The target is a DUF7665 domain-containing protein from Xanthomonadales.

Target sequence: MASLDQQAFEADVNSGAFLNGSLSGRWGLLDSLSWPHALIWVRAGDGSRVVLRFELSNYPRTAPTAQPWDPASNAPLSPALWPRGEARVSAAFNPNWNASALYIPCDRVAIQGHEVWRHQHPSMLWDPAVGIHRYVRVVSDLLGSPDYACAQ

Starting minibinder sequence: MNEDLKKYSFEGLSEDETAEKMDEAVKEYRKLPKEKLEELLANVEEFQKKNPKKNPKSTKTLIFSLEHVLKE

Predicted complex (target, then binder):
Amino acid sequence: MASLDQQAFEADVNSGAFLNGSLSGRWGLLDSLSWPHALIWVRAGDGSRVVLRFELSNYPRTAPTAQPWDPASNAPLSPALWPRGEARVSAAFNPNWNASALYIPCDRVAIQGHEVWRHQHPSMLWDPAVGIHRYVRVVSDLLGSPDYACAQ
Amino acid sequence: MNEDLKKYSFEGLSEDETAEKMDEAVKEYRKLPKEKLEELLANVEEFQKKNPKKNPKSTKTLIFSLEHVLKE
């Protein structure tokens, strides 16, 4: 039987908010769930899929962290292949800062030391009541924004 | 008109309203046996084939939701 944390995650990816994004082609859960990790693809503005591996320990109490992932080799995506862009996109997808996290307010690693973001970006903060949909929507908004260029 | 299309209309809804109503529909579908779900799916698909331009968001959304629940 799956843990309570895993059951909460499964409920969230089967909720209308997450399913509506999948219906619209904006994101989707890959079938390779291996708790506490999950793979979710997010469609970028050029039509490509950016696959993220989420680390979900203590879900949903604790924010997840995510990194770009190569599902074919089941390994971290080479930094040379990370999403590229200007401003917010290059800041968020920054392997020189941390190759195992995204620099965004809803990320467990990134929020450390950035408590001012709790006042500056309240709608981007992790919210256990919203769950994984919050994180995925933040990423979807970045990758669909004018700041996004492409993943090469 | 198909009974589920009367009960669950998604036409003209915002993204948030669509997600909320989709959540309601999926919760109710989870209570039904697979045979009933298969019947409902076939009925929405038949309506879509006979009326391809009527209720396009609603038929697409209900087919997706029913197929999702059937795979659970």

All structures and binding outcomes described here come from computational prediction, and none has been measured.

## Variant 1: E15A

The E15A variant is examined for binding to the target, and the predicted result is a loss relative to its parent, the best design so far. E15, on the binder's second helix, forms a salt bridge with R26 in a target loop. Alanine has no charge to offer, and only a hydrogen bond from its backbone to target N20 is seen. This bond apparently cannot make up for the missing ion pair.

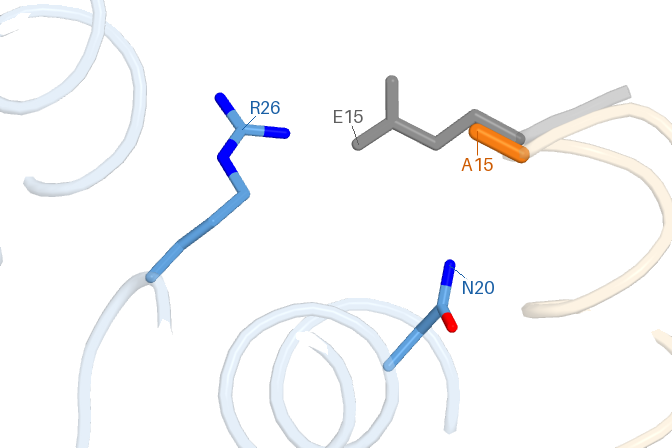
E15A beside target N20 and R26, with the old side chain in gray, the new one in orange and target residues in blue. Each close-up shows one of several predicted models, with close polar atoms joined by dashes; a bond that most other predictions lack is treated as absent in the text.

## Variant 2: V44N

On this prediction, V44N would leave binding about the same. Position 44 lies on the binder's third helix, where neither valine nor asparagine keeps up a contact with the target. Distance from the interface probably explains the tolerance for a polar side chain, and the parent is retained.

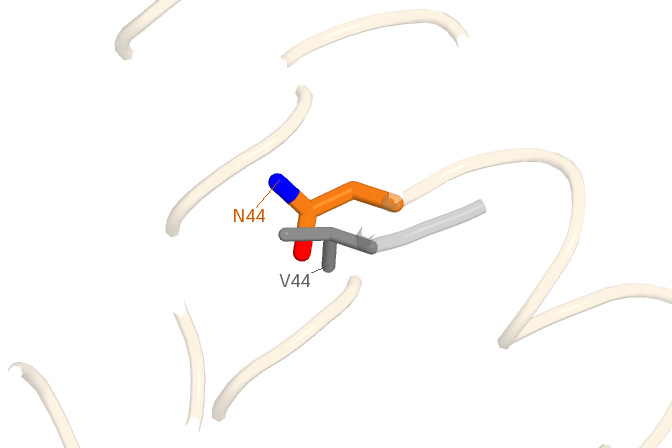
V44N, with no target residue near enough to be drawn.

## Variant 3: T61V

Following T61V, the modelled complex is less stable. T61, on the binder's fourth helix, rests against target L23. Valine, which has a methyl in place of the hydroxyl, does the same, but binder M22 loses its own contact with that leucine. A more hydrophobic residue might seem a natural partner for L23, yet this one appears to disturb the packing around it.

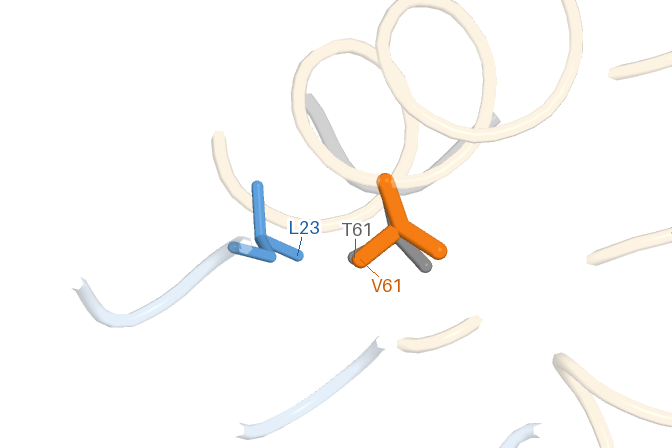
T61V next to target L23.

## Variant 4: T61I

For T61I, the result is a large loss in predicted binding. Threonine's contact with target L23 gives way to a complex that cannot be modelled with confidence. Isoleucine, like valine, lacks the hydroxyl, and it is also longer. Together the substitutions suggest that this site favors a small, partly polar side chain, and T61 stays.

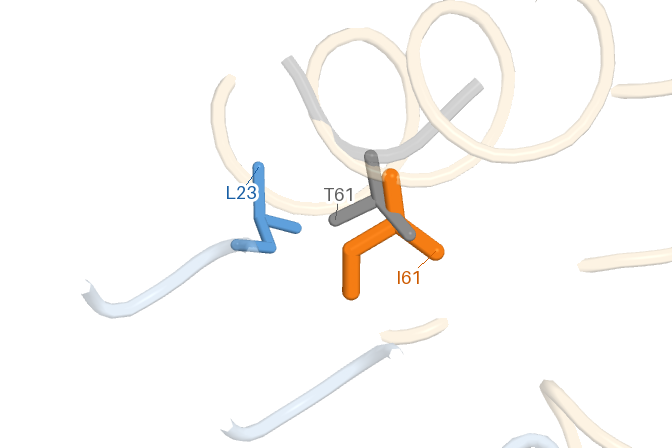
T61I and target L23.

## Variant 5: F64M

F64M would make binding much weaker, according to the prediction. F64, on the binder's fourth helix, lies across L19, S22 and L23 of a target helix. With methionine there, the binder has no reliable placement. Methionine is also hydrophobic, but its narrow, flexible chain probably cannot reproduce the broad, rigid face of the ring.

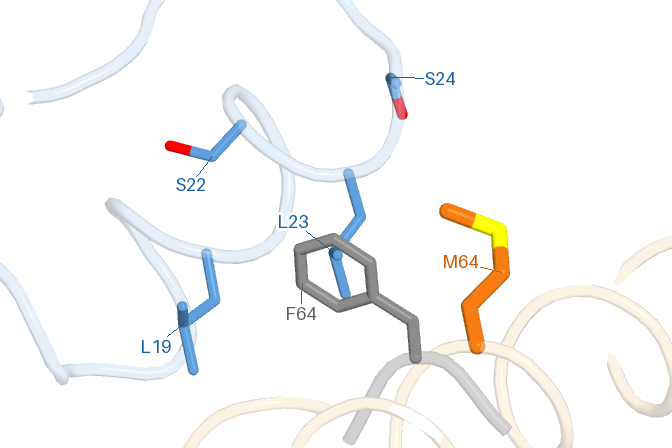
F64M with target L19, S22, L23 and S24.

## Variant 6: K60M

After K60M, the complex is predicted to be far less stable. Binder K60, also on the fourth helix, leans on target L23, presumably through the hydrocarbon part of its side chain. Methionine keeps this contact, so the contacts do not explain the loss. The main chemical difference is the removal of a positive charge.

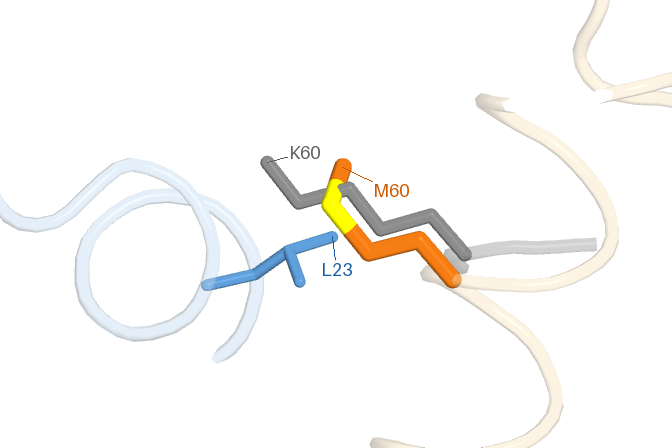
K60M alongside target L23.

## Variant 7: M22N

When M22N is assessed, predicted binding falls far below that of the parent. Binder M22 reaches from the second helix to target L19, N20 and L23, whereas the asparagine variant yields no dependable arrangement of the complex. A short, polar amide is likely a poor replacement for a long nonpolar chain lying against leucines.

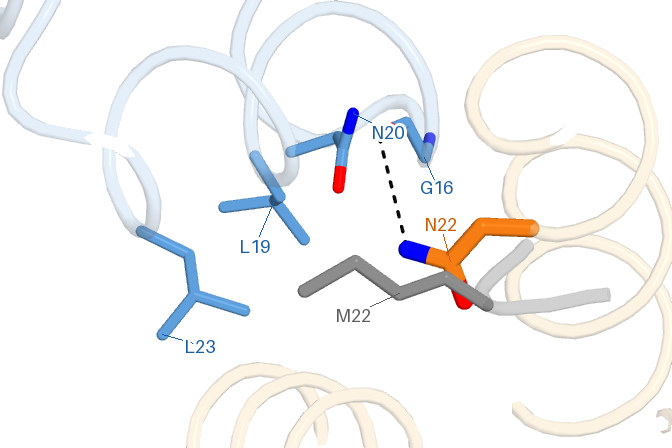
M22N among target G16, L19, N20 and L23.

## Variant 8: K60A

The prediction for K60A is weaker binding. Alanine only grazes target L23, against which the binder's lysine lies fully. Lost packing cannot be the whole account, however, because methionine keeps the contact and fares worse still. Both replacements remove the charge, which may matter even though K60 has no evident salt bridge to the target.

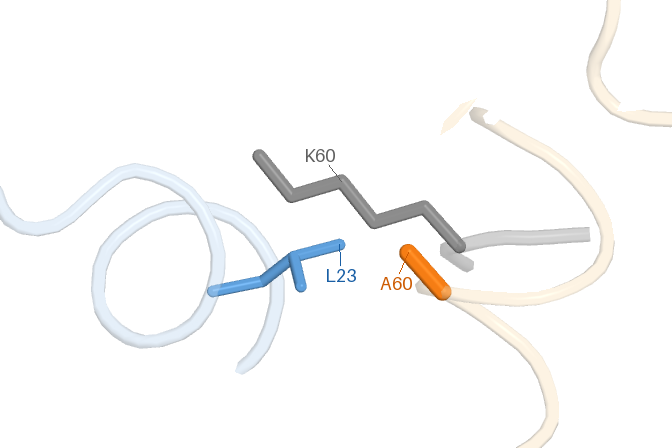
K60A near target L23.

## Variant 9: A19S

With A19S, the computed complex is more stable. Binder A19, on the second helix, sits against target A17. Serine preserves that contact and adds a hydrogen bond to target N20. The gain plausibly comes from placing a hydroxyl within reach of the asparagine while adding very little bulk. This variant becomes the parent.

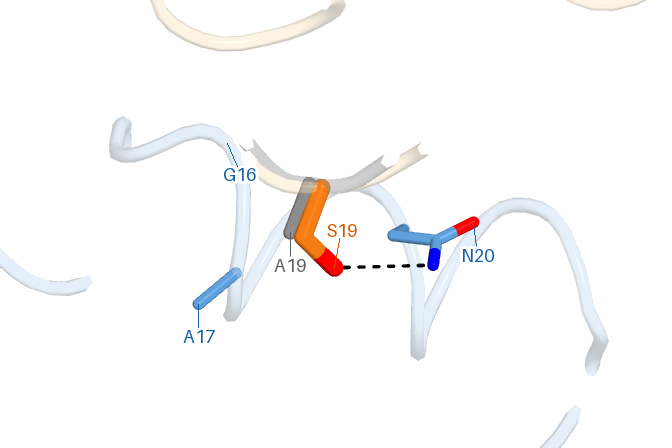
A19S with target G16, A17 and N20.

## Variant 10: M22S

Binding is next examined for M22S, and the prediction is a large loss against the new parent. In place of the methionine's contacts with target L19, N20 and L23, there is no trustworthy model of the bound state. Serine, like asparagine, is probably too short and too polar to cover the leucines.

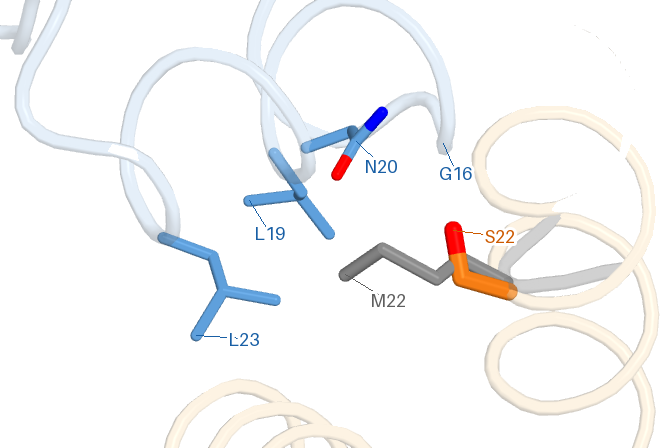
M22S, overlaid on the earlier design's pose, with target G16, L19, N20 and L23.

## Variant 11: E15D

On this prediction, E15D would make binding stronger. In the current parent, binder E15 pairs with target R26 and hydrogen bonds through its backbone to target N20. Aspartate retains both interactions and gains a further hydrogen bond to N20. Shorter by a methylene, it seems to hold the carboxylate where it can serve both target residues, something alanine could not do. E15D joins A19S in the parent.

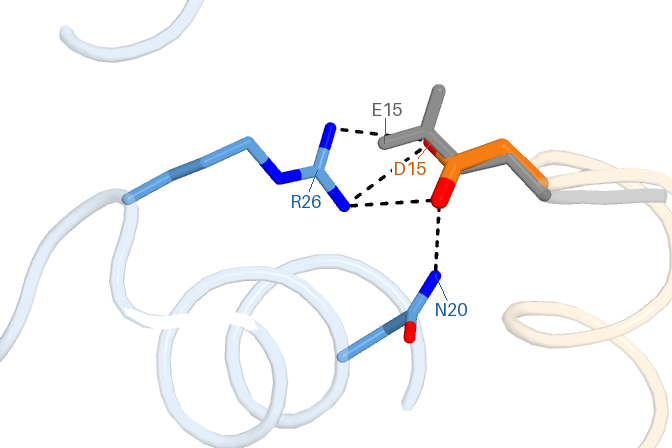
E15D together with target N20 and R26.

## Variant 12: S65L

Following S65L, the modelled complex is about as stable as before. S65, on the binder's fourth helix, has no consistent target contact, and leucine only brushes target L19. So marginal a contact probably buries too little surface to matter, and the substitution is not carried forward.

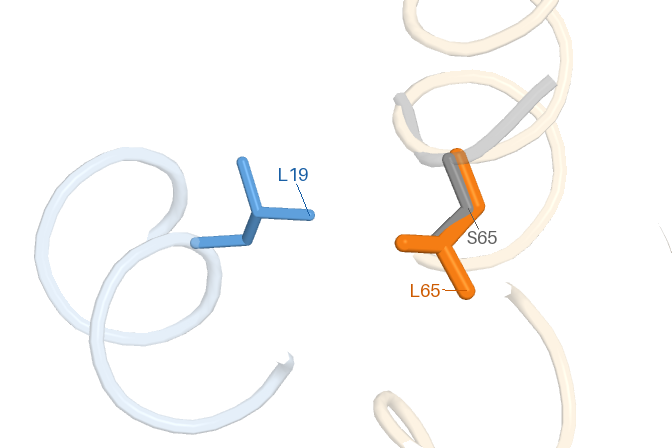
S65L in the vicinity of target L19.

## Variant 13: E72R

For E72R, predicted binding is roughly level with the parent. The binder's C-terminal glutamate lies in a loop and just reaches target N14, while arginine makes no lasting contact. Tolerance of a full charge reversal suggests that this end of the chain contributes little. The parent is unchanged.

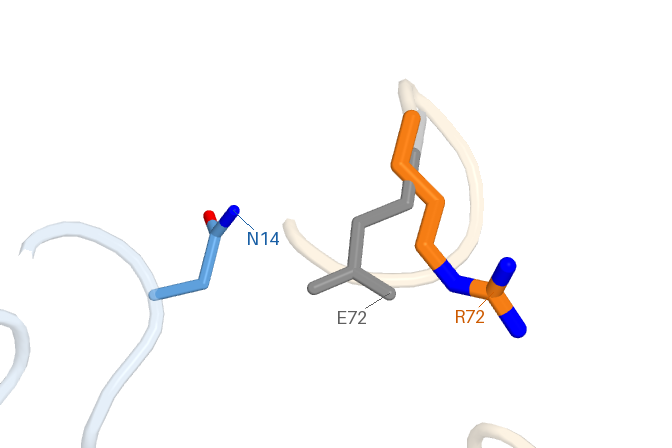
E72R and target N14.

## Variant 14: R30M

R30M is expected to make little difference to binding. R30, on the binder's second helix, donates a hydrogen bond to the backbone of target N14. Methionine cannot do so and keeps only a glancing contact. The bond therefore seems dispensable here, perhaps because water competes for it, but with no gain the parent keeps R30.

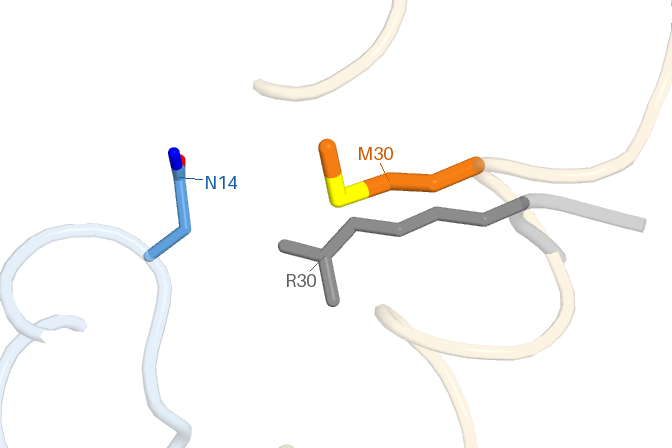
R30M beside target N14.

## Variant 15: E72Q

After E72Q, the predicted stability of the complex is essentially unchanged. Glutamine, like the binder's original glutamate, lies just within reach of target N14. Acidic, basic and neutral residues thus perform alike at this terminal position, as would be expected at the fringe of an interface, and E72 remains.

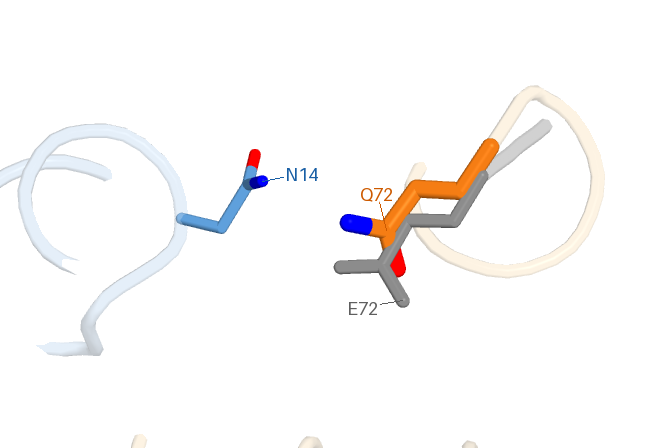
E72Q near target N14.

## Variant 16: M22F

Assessed against the parent, M22F shows a large loss in predicted binding. The contacts of binder M22 with target L19, N20 and L23 again give way to an uncertain placement. Since phenylalanine is nonpolar, hydrophobicity alone does not appear to suffice. Taken with the asparagine and serine variants, this points to a need for methionine's particular combination of length, flexibility and nonpolar character.

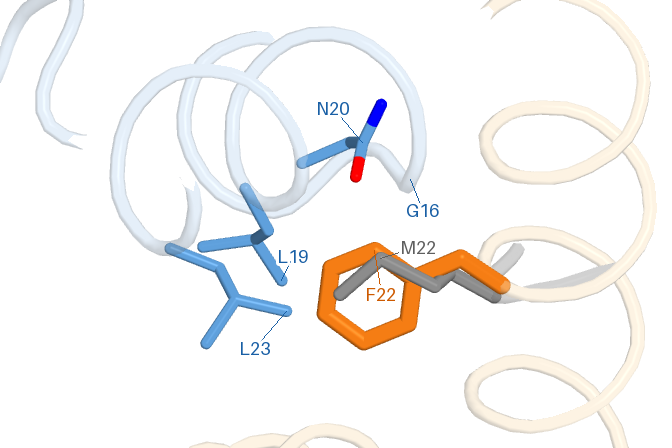
M22F with target G16, L19, N20 and L23.

## Variant 17: H68F

On this prediction, H68F would weaken binding greatly. H68, on the binder's fourth helix, hydrogen bonds to target N14 and rests against target L19. Phenylalanine touches both but cannot form the bond, and binder R30 also loses its hydrogen bond to the N14 backbone. Because R30M is tolerated, the histidine's own bond is the likelier cause, although losing both together may add to the cost.

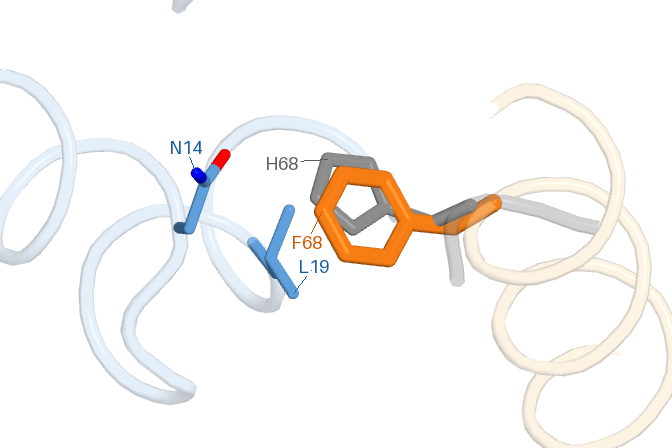
H68F next to target N14 and L19.

## Variant 18: F64S

Following F64S, the computed complex is much less stable. Of the target residues covered by the binder's phenylalanine, serine keeps L23 but loses L19 and S22. Binder M22, K60 and T61 all lose contact with target L23 as well. The ring thus appears to support the packing of its neighbors, a role that methionine also seems unable to fill.

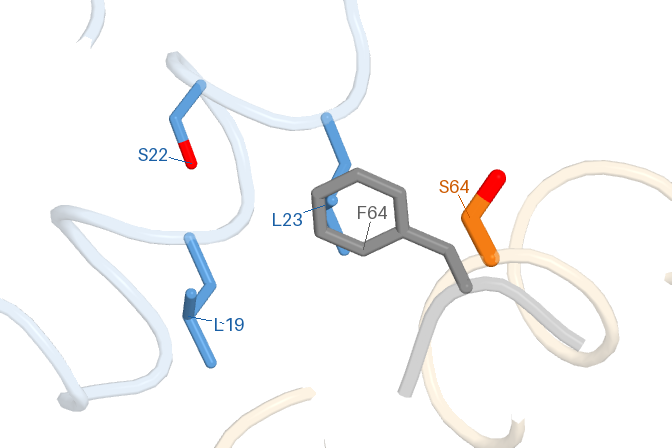
F64S with target L19, S22 and L23.

## Variant 19: V26L

The V26L variant is examined for binding, and the predicted result is a gain over the parent. V26, on the binder's second helix, makes only faint contact with target N14 and L19. The longer leucine settles against L19, and this hydrophobic contact probably accounts for the improvement. Binder D23 no longer packs against target G16, though it keeps its hydrogen bond to that residue's backbone. V26L is carried forward.

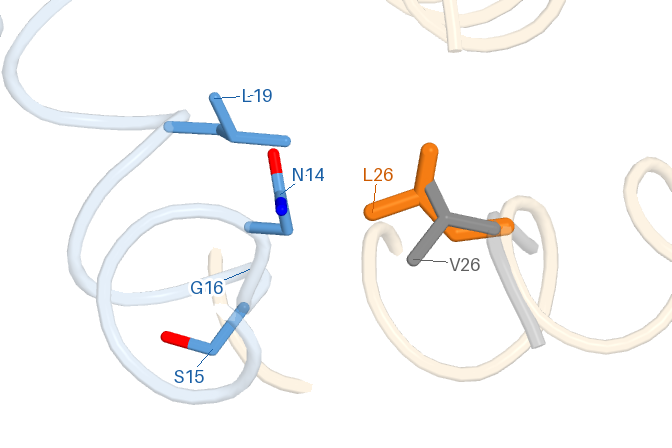
V26L with target N14, S15, G16 and L19.

## The resulting design

The best design overall combines E15D, A19S and V26L. It is predicted to bind far better than the starting design, and its interface is modelled with confidence.

Final sequence: MNEDLKKYSFEGLSDDETSEKMDEALKEYRKLPKEKLEELLANVEEFQKKNPKKNPKSTKTLIFSLEHVLKE

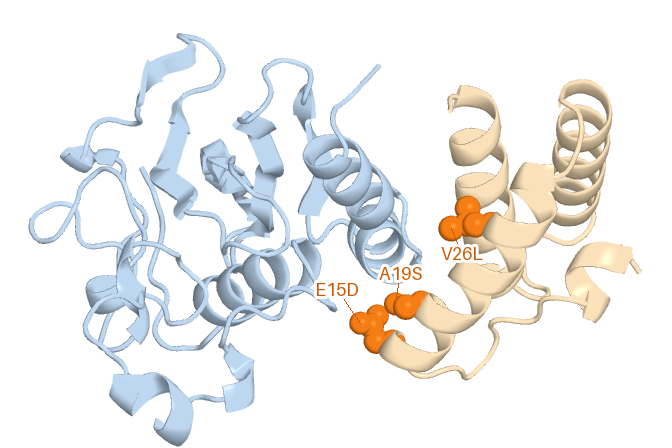
The whole final complex, with the target in pale blue, the binder in pale orange and the side chains that differ from the start as orange spheres.

## What the predictions favor

The predictions favor a binder whose second and fourth helices cover target L19 and L23 with closely fitted side chains. Binder position 64 calls for a broad aromatic ring, position 22 for methionine's long, flexible chain, and position 26 for a leucine that reaches target L19. Beside target L23, lysine at binder position 60 and threonine at 61 are preferred to every nonpolar replacement tried.

Around this patch, the favored groups are compact and polar. Aspartate at binder position 15 engages target R26 and N20, serine at 19 also bonds to N20, and histidine at 68 bonds to target N14. Binder T18 and D23 contact target N20 and G16 respectively, but their importance is untested. Binder positions 30, 44, 65 and 72 tolerate the substitutions tried without benefiting from them.

The changes to avoid are shortening or enlarging binder M22, replacing the ring of F64, and removing the charge or polar group at positions 15, 60, 61 and 68. In these models, added hydrophobicity helps where it firms up a loose contact with target L19, and is costly where it displaces a polar residue bordering the patch.